Design review: an antibody Fv against a KTSC domain protein

The target is a KTSC domain-containing protein from Alphaproteobacteria, and the sequence shown may be a single domain of it.

Target sequence: MEARIDTKEKWRNTMDRYPVTSSNLAEVGYDPELETLEVQFKSGGVYQYFNVTAVMYERLMSADSLGRYFNKEIKGHYPEAKL

The site spans three stretches: N13 to Y18, the largely acidic run from Y30 to E35, and a helical face from A54 to S62 that presents E58.

Starting antibody: VH: QVQLQESGPGLVKPSETLSLTCTVSGGSINSPKHAWGWIRQPPGKGLEWIGSIFTSGSTNYNPSLKSRVTISVDTSKNQFSLKMNSMTAADTAVYYCARAFSYPGGYRRGRYISNIDYWGQGTLVTVSS VL: QSALTQPPSVSGAPGQRVAISCTGSSASIGRKSSVHWYQQLPRTAPKLLIYGGSARPSGVPDRFSGSQSGTSASLVITGLQPEDEADYFCQSYDSSSNSVVFGTGTKVTVL

The predicted pose of the binder on its target:
Amino acid sequence: MEARIDTKEKWRNTMDRYPVTSSNLAEVGYDPELETLEVQFKSGGVYQYFNVTAVMYERLMSADSLGRYFNKEIKGHYPEAKL
Amino acid sequence: QVQLQESGPGLVKPSETLSLTCTVSGGSINSPKHAWGWIRQPPGKGLEWIGSIFTSGSTNYNPSLKSRVTISVDTSKNQFSLKMNSMTAADTAVYYCARAFSYPGGYRRGRYISNIDYWGQGTLVTVSS
Amino acid sequence: QSALTQPPSVSGAPGQRVAISCTGSSASIGRKSSVHWYQQLPRTAPKLLIYGGSARPSGVPDRFSGSQSGTSASLVITGLQPEDEADYFCQSYDSSSNSVVFGTGTKVTVL
């Protein structure tokens, strides 16, 4: 039995994530060693954001609104890749 | 609003096992973004992290204590526990239970621990014959 | 061995400024981990004072501030008051040992 290569590679390239409470964000993952934030949006897309320090991640997760903070401080401010 | 309360014996004999329970109120222990930990402080000395347990059931232990420590969770009672074997006089300390934020773990499958936002009041455990 | 290094004590008169350093390694302080600070008043549990390098929880006065750069962090208390006399601990996560690590602790004395 053979899984599709694209699907298998895509699943292997995603990190563990926590569900979050937000109008726009569904789940968030963070790897401090790689300085990489991963976001699954409620719209379905999964994106990685690079060079995100542990300090920045903790400010996101402590914000009153994760979605608003993410859009203001992270989206468009860090190198990103869609997975 | 979240409160943590340690319970267990205050006196333990040398070579015996310490058993402590932390009861969580005002919030659920089944919380993926948190870790539940034990920290101790010998009288007049600094803080020492013992270990933590995550919602997944995964644990991280202080390497110097790992061989004699077990942390477990009982979600039905909203409690988590510490067992520490082979107690000696050097283990006399105030024992705190605590809630910390955890990172999601990324690719590593491990769990990273961030700040500790709630502490129990602490319980003195004396190891004496 | 993996503990974060703090001065054992600092002192100041009321109204003065004191600073407490917290020094680690690239595995324990830096881009990959943030530093948190706890105040421990006599005979009480520690209380979170600063998190994420510089953020203050609700109820912590703005005379407490934190910063983090390189492999070091600093807690600054301005307008020192008698109730600030306490032990202060920094804390981070050491990725090389997968461990929560605390600083050695600093006693602040108000003169």

Antibody residues are marked HC (heavy chain) or LC (light chain), and unmarked residues belong to the target. Numbering is sequential along each chain. Every structure and binding outcome here is a computed prediction, not a measurement.

At the start, CDR-H3 reaches all three stretches, with HC Y103 against Y30, P32, Y57 and E58, and HC Y107 along N13 to M15 and L34. CDR-H1 meets Y18, while the light chain contacts the acidic run and the helix.

Trial 1. With HC F101→L + HC G110→R + HC S114→G, predicted binding improves on the starting design. HC L101 rests against E58 and M61, and HC R110 forms a salt bridge with E33, where neither predecessor makes a lasting contact. HC G114 gives up the serine's hydrogen bond to E58, but neighboring HC N115 now bonds to E58 and S62. HC P32 and HC G106 lose backbone hydrogen bonds. A closer fit to the helix and better charge pairing may both contribute, though no substitution is isolated. This design becomes the baseline, the running best on which trials build.

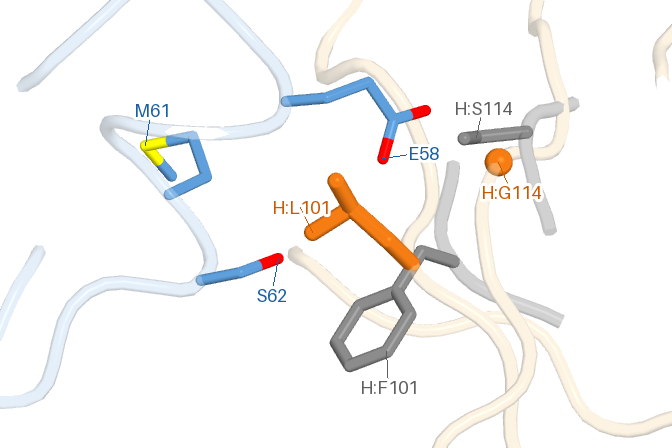
HC F101→L and HC S114→G near E58, M61 and S62, with old side chains gray, new ones orange and target residues blue. In every panel, a dashed line is a polar contact in that particular model; the discussion ignores those that don't recur across predictions.

Trial 2. What happens with HC R111→E is that predicted binding stays put. The arginine only grazes Y18, and the glutamate has no regular partner, which may be why reversing the charge is tolerated. HC G106 gains a backbone bond to Y30 and LC R31 meets T53, without net benefit. The baseline stands.

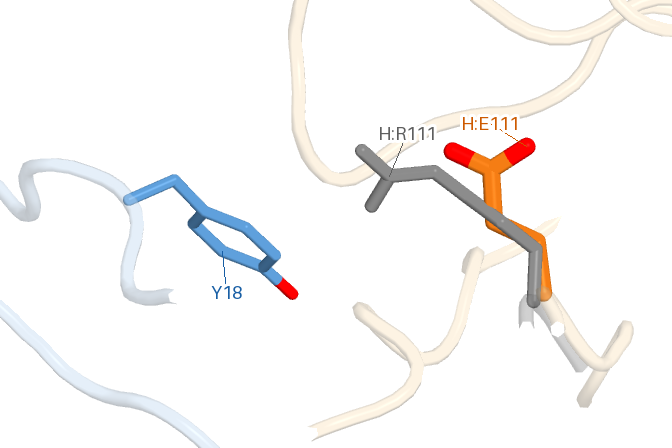
HC R111→E beside target Y18.

Trial 3. The expected effect of HC R109→G on affinity is beneficial. The arginine's packing and salt bridge with D16 disappear, glycine replaces neither, and LC R31 gains contact with T53. These contacts do not readily explain the gain, although glycine may let the loop settle with less strain. The substitution is kept.

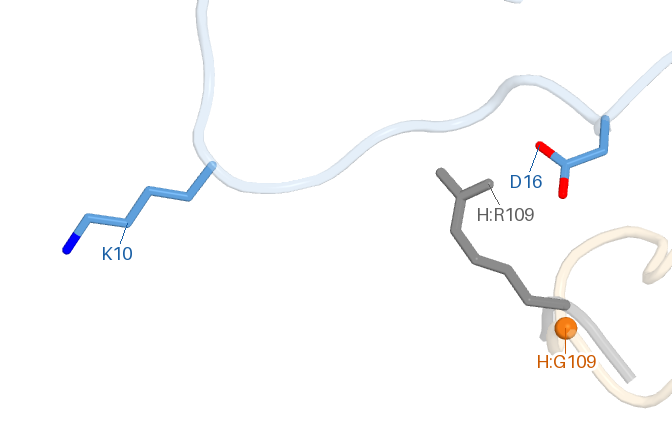
HC R109→G with target K10 and D16.

Trial 4. With LC G53→S, modeled binding is greatly weakened relative to the baseline. Where glycine brushes R59, serine sits against V55. Across the interface, HC K33 leaves Y18, and HC Y107 loses hydrogen bonds to N13 and D31. In this background the added side chain may shift how the antibody sits. It is not adopted here.

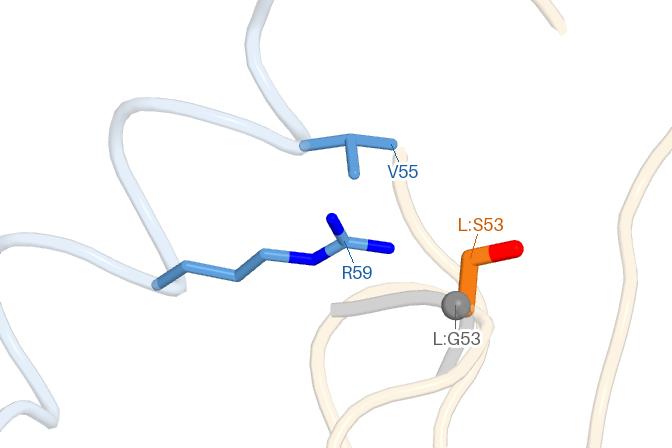
LC G53→S near target V55 and R59.

Trial 5. With HC S31→D, predicted binding goes up. Neither residue holds a contact with the target, and HC Y107 loses its bond to the N13 backbone, so the contacts leave the improvement unexplained. HC D31 joins the baseline.

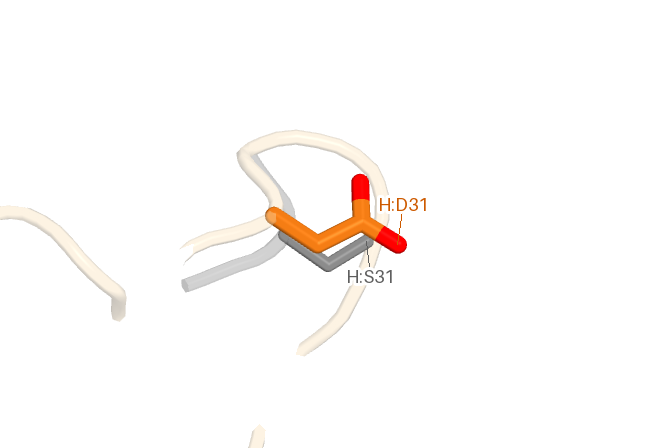
HC S31→D, with no target residue close enough to draw.

Trial 6. For HC N30→S + LC G53→S, no appreciable effect on affinity is expected. HC position 30 has no stable contact before or after, and LC S53 again exchanges a glancing contact with R59 for packing on V55. The large penalty of trial 4 does not recur, suggesting that the serine's effect depends on the rest of the antibody. Neither substitution is carried forward.

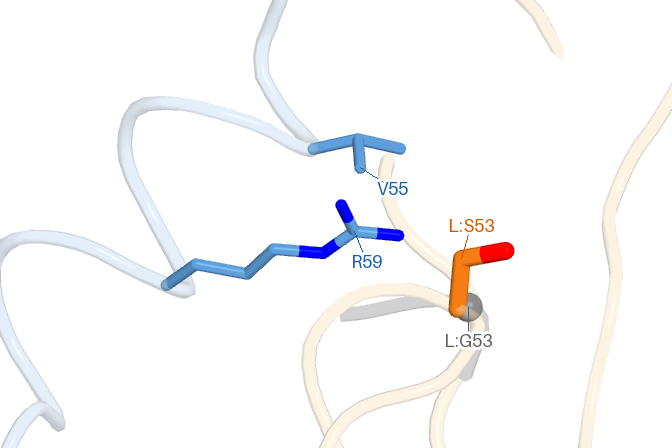
LC G53→S from this pair, with target V55 and R59.

Trial 7. For HC G106→Q + LC K32→R + LC G52→Y, the prediction is much weaker binding than the baseline. Beforehand, HC G106 and LC G52 bond through their backbones to D16 and R59 respectively, and LC K32 forms a salt bridge with E33. The variant cannot be placed reliably, so its contacts are unknown. Bulky replacements for closely approaching glycines are a plausible cause. The baseline is retained.

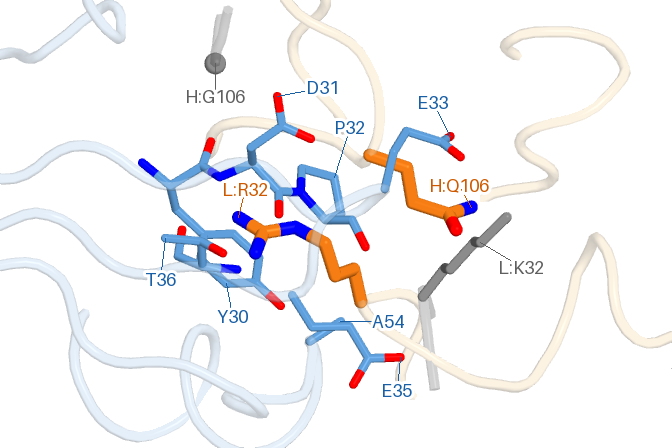
HC G106→Q and LC K32→R laid onto the earlier design's pose, near target Y30, D31, P32, E33 and E35.

Trial 8. What happens with HC H34→Y + LC G53→S is that modeled binding rises. Neither ring at HC position 34 engages the target steadily. LC S53 again lies against V55 in place of the glycine's faint contact with R59, and HC K33 gains a hydrogen bond to the M61 backbone. The tyrosine may help position its neighbor, but the gain belongs to the pair, and both are kept.

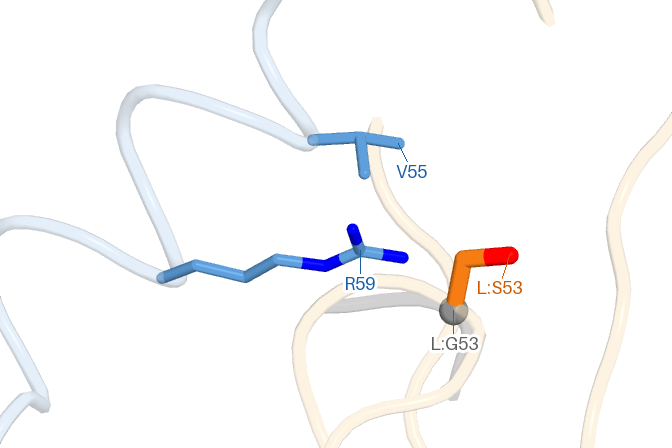
LC G53→S beside target helix residues V55 and R59.

Trial 9. The predicted effect of HC G114→R on affinity is detrimental. Arginine makes a salt bridge with E58, which glycine scarcely reaches, but HC K33 loses its packing and hydrogen bond at M61, and the contacts around Y18 rearrange. Accommodating the long side chain seems to cost more than the charge pair returns. Glycine stays.

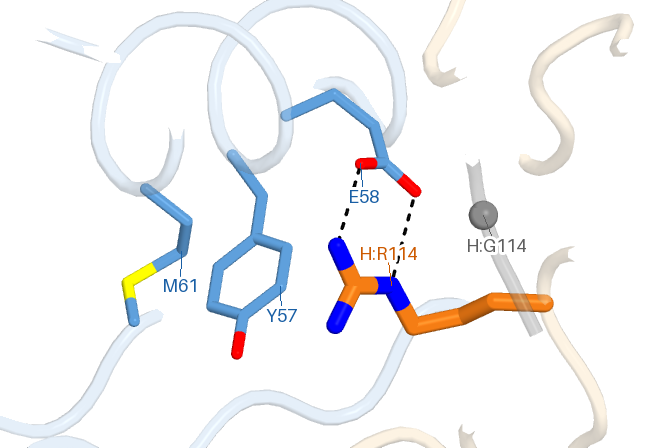
HC G114→R with target Y57, E58 and M61.

Trial 10. With HC Y107→L, computed binding is sharply weakened relative to the baseline. Leucine retains M15, L34 and the backbone bond to D31, but loses N13, T14 and the hydrogen bond to Q48. Backbone bonds from HC S102, HC G106 and LC R31 also go. This patch appears to need the reach and hydroxyl of tyrosine, which is retained.

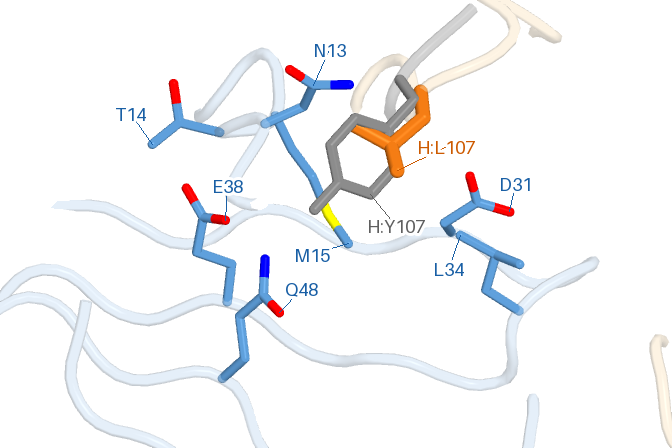
HC Y107→L among target N13, T14, M15, D31, L34 and Q48.

Trial 11. With HC Y103→N + LC R31→W + LC Y51→L, predicted binding stays about level. HC N103 trades the ring's broad packing and E58 hydrogen bond for a bond to the Y30 backbone. LC W31 gives up E35, T53 and A54, while LC L51 keeps S62 and shifts from R59 to E58. CDR-H1 also loses contacts. New ones, from HC L101 and HC S102 to Y57 and from HC P104 to D16, may compensate. The baseline is unchanged.

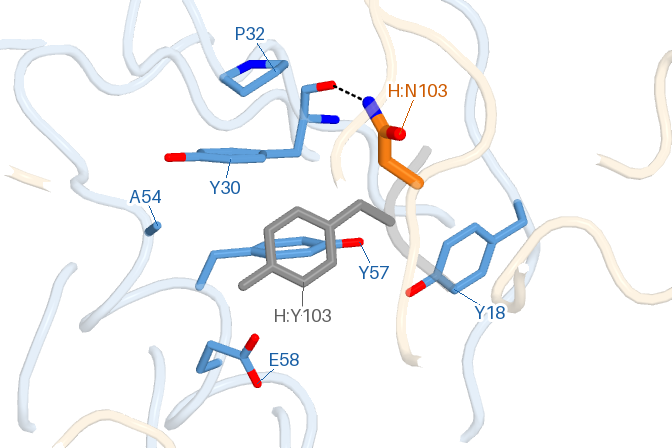
HC Y103→N among target Y18, Y30, P32, Y57 and E58.

Trial 12. The expected effect of HC S102→V on affinity is strongly detrimental. This residue's backbone bond moves from Y18 to Y57. HC Y103 and HC G105 gain contacts, but HC P104 leaves G29 and HC K33 loses its bond to M61. Branched, nonpolar valine may favor a different loop shape. Serine stays.

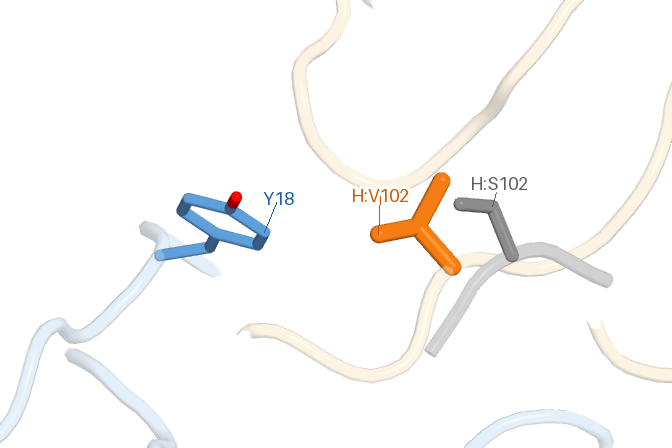
HC S102→V beside target Y18.

Trial 13. For HC S102→A + HC Y107→F + HC G114→I, the prediction is far weaker binding than the baseline. HC A102 loses the Y18 bond. HC F107 still packs broadly, now reaching W11 and T36, but leaves N13 and has no hydroxyl for Q48. HC I114 presses against Y57 and E58, while HC L101 and the HC N115 backbone let go of E58. The losses echo earlier trials at these positions, but their shares cannot be separated. None is kept.

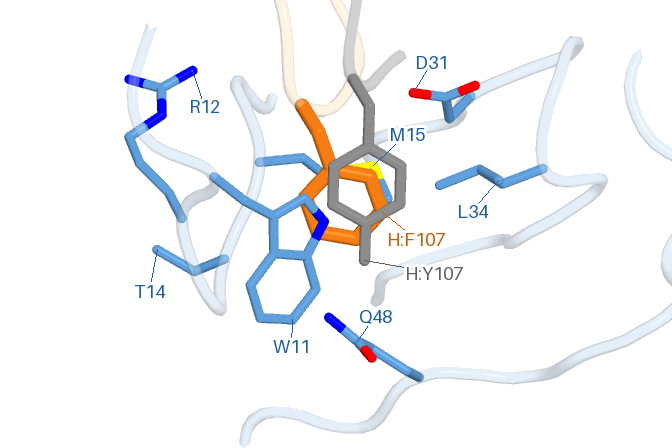
HC Y107→F among target W11, T14, M15, D31, L34 and Q48.

Trial 14. With HC G105→T + LC R31→Y, modeled binding falls steeply. HC T105 meets P32, whereas glycine skims D16. LC Y31 packs and hydrogen-bonds at E33, abandoning the E35 salt bridge, T53 and A54. Heavy-chain packing is also lost at Y18, E58 and M61. Since trial 11 tolerates losing LC R31, threonine distorting the loop is a reasonable but unproven explanation. The baseline stands.

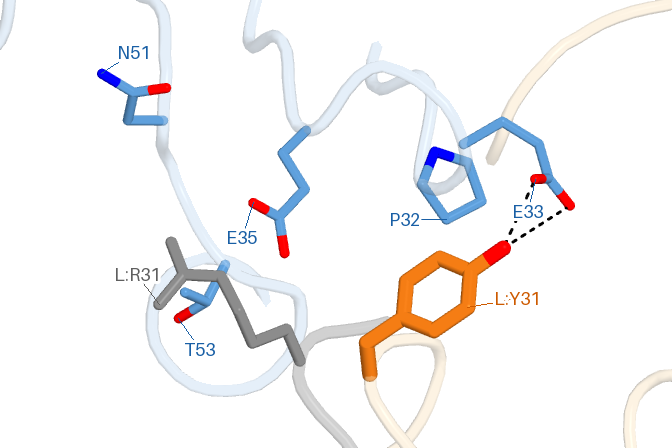
LC R31→Y near target P32, E33, E35, N51 and T53.

Trial 15. The predicted effect of HC P32→N + HC K33→I + HC G114→T on affinity is severely detrimental. In the baseline, HC P32 and HC K33 rest on Y18, the lysine also holds M61, and HC G114 lies just within reach of E58. No dependable bound arrangement emerges for the variant, so disruption of CDR-H1 and crowding near E58 are only possibilities. The substitutions are dropped.

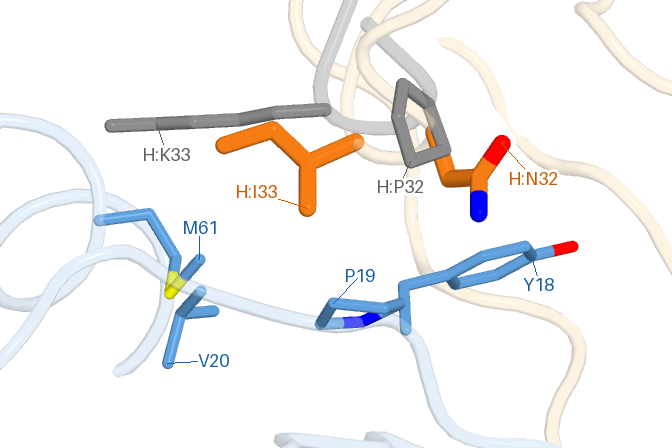
HC K33→I and HC P32→N near target Y18, P19, V20 and M61.

The best design is that of trial 8, predicted to bind far better than the start, with a confidently modeled interface. It carries HC S31→D + HC H34→Y + HC F101→L + HC R109→G + HC G110→R + HC S114→G + LC G53→S.

Final antibody: VH: QVQLQESGPGLVKPSETLSLTCTVSGGSINDPKYAWGWIRQPPGKGLEWIGSIFTSGSTNYNPSLKSRVTISVDTSKNQFSLKMNSMTAADTAVYYCARALSYPGGYRGRRYIGNIDYWGQGTLVTVSS VL: QSALTQPPSVSGAPGQRVAISCTGSSASIGRKSSVHWYQQLPRTAPKLLIYGSSARPSGVPDRFSGSQSGTSASLVITGLQPEDEADYFCQSYDSSSNSVVFGTGTKVTVL

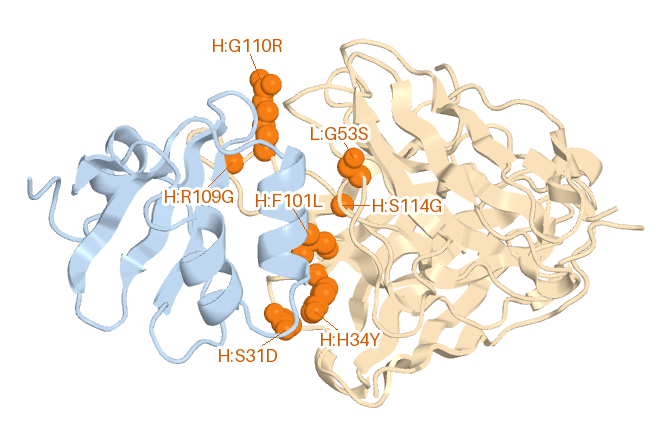
The final complex, with the target pale blue, the antibody pale orange and side chains that differ from the start as orange spheres.

The predictions favor a CDR-H3 that spans the site, with tyrosine at HC 107 to cover N13 to M15 and L34 and bond to Q48. They favor serine at HC 102 and glycine at HC 109 and HC 114, and, on evidence from combined substitutions only, glycine at HC 105, HC 106 and LC 52. Along the helix, nonpolar HC L101 covers E58 and M61 while polar HC N115 bonds to E58 and S62. HC P32 and HC K33 hold Y18, with the long lysine also reaching M61. HC Y103 and LC R31 make extensive contacts yet are replaceable in one combination, and LC S53 depends on its background.

The changes to avoid are added bulk or branching at the small loop positions and loss of HC Y107. Salt bridges alone are a poor guide on this acidic surface: predicted binding improves when the one to D16 is removed and weakens when one to E58 is added.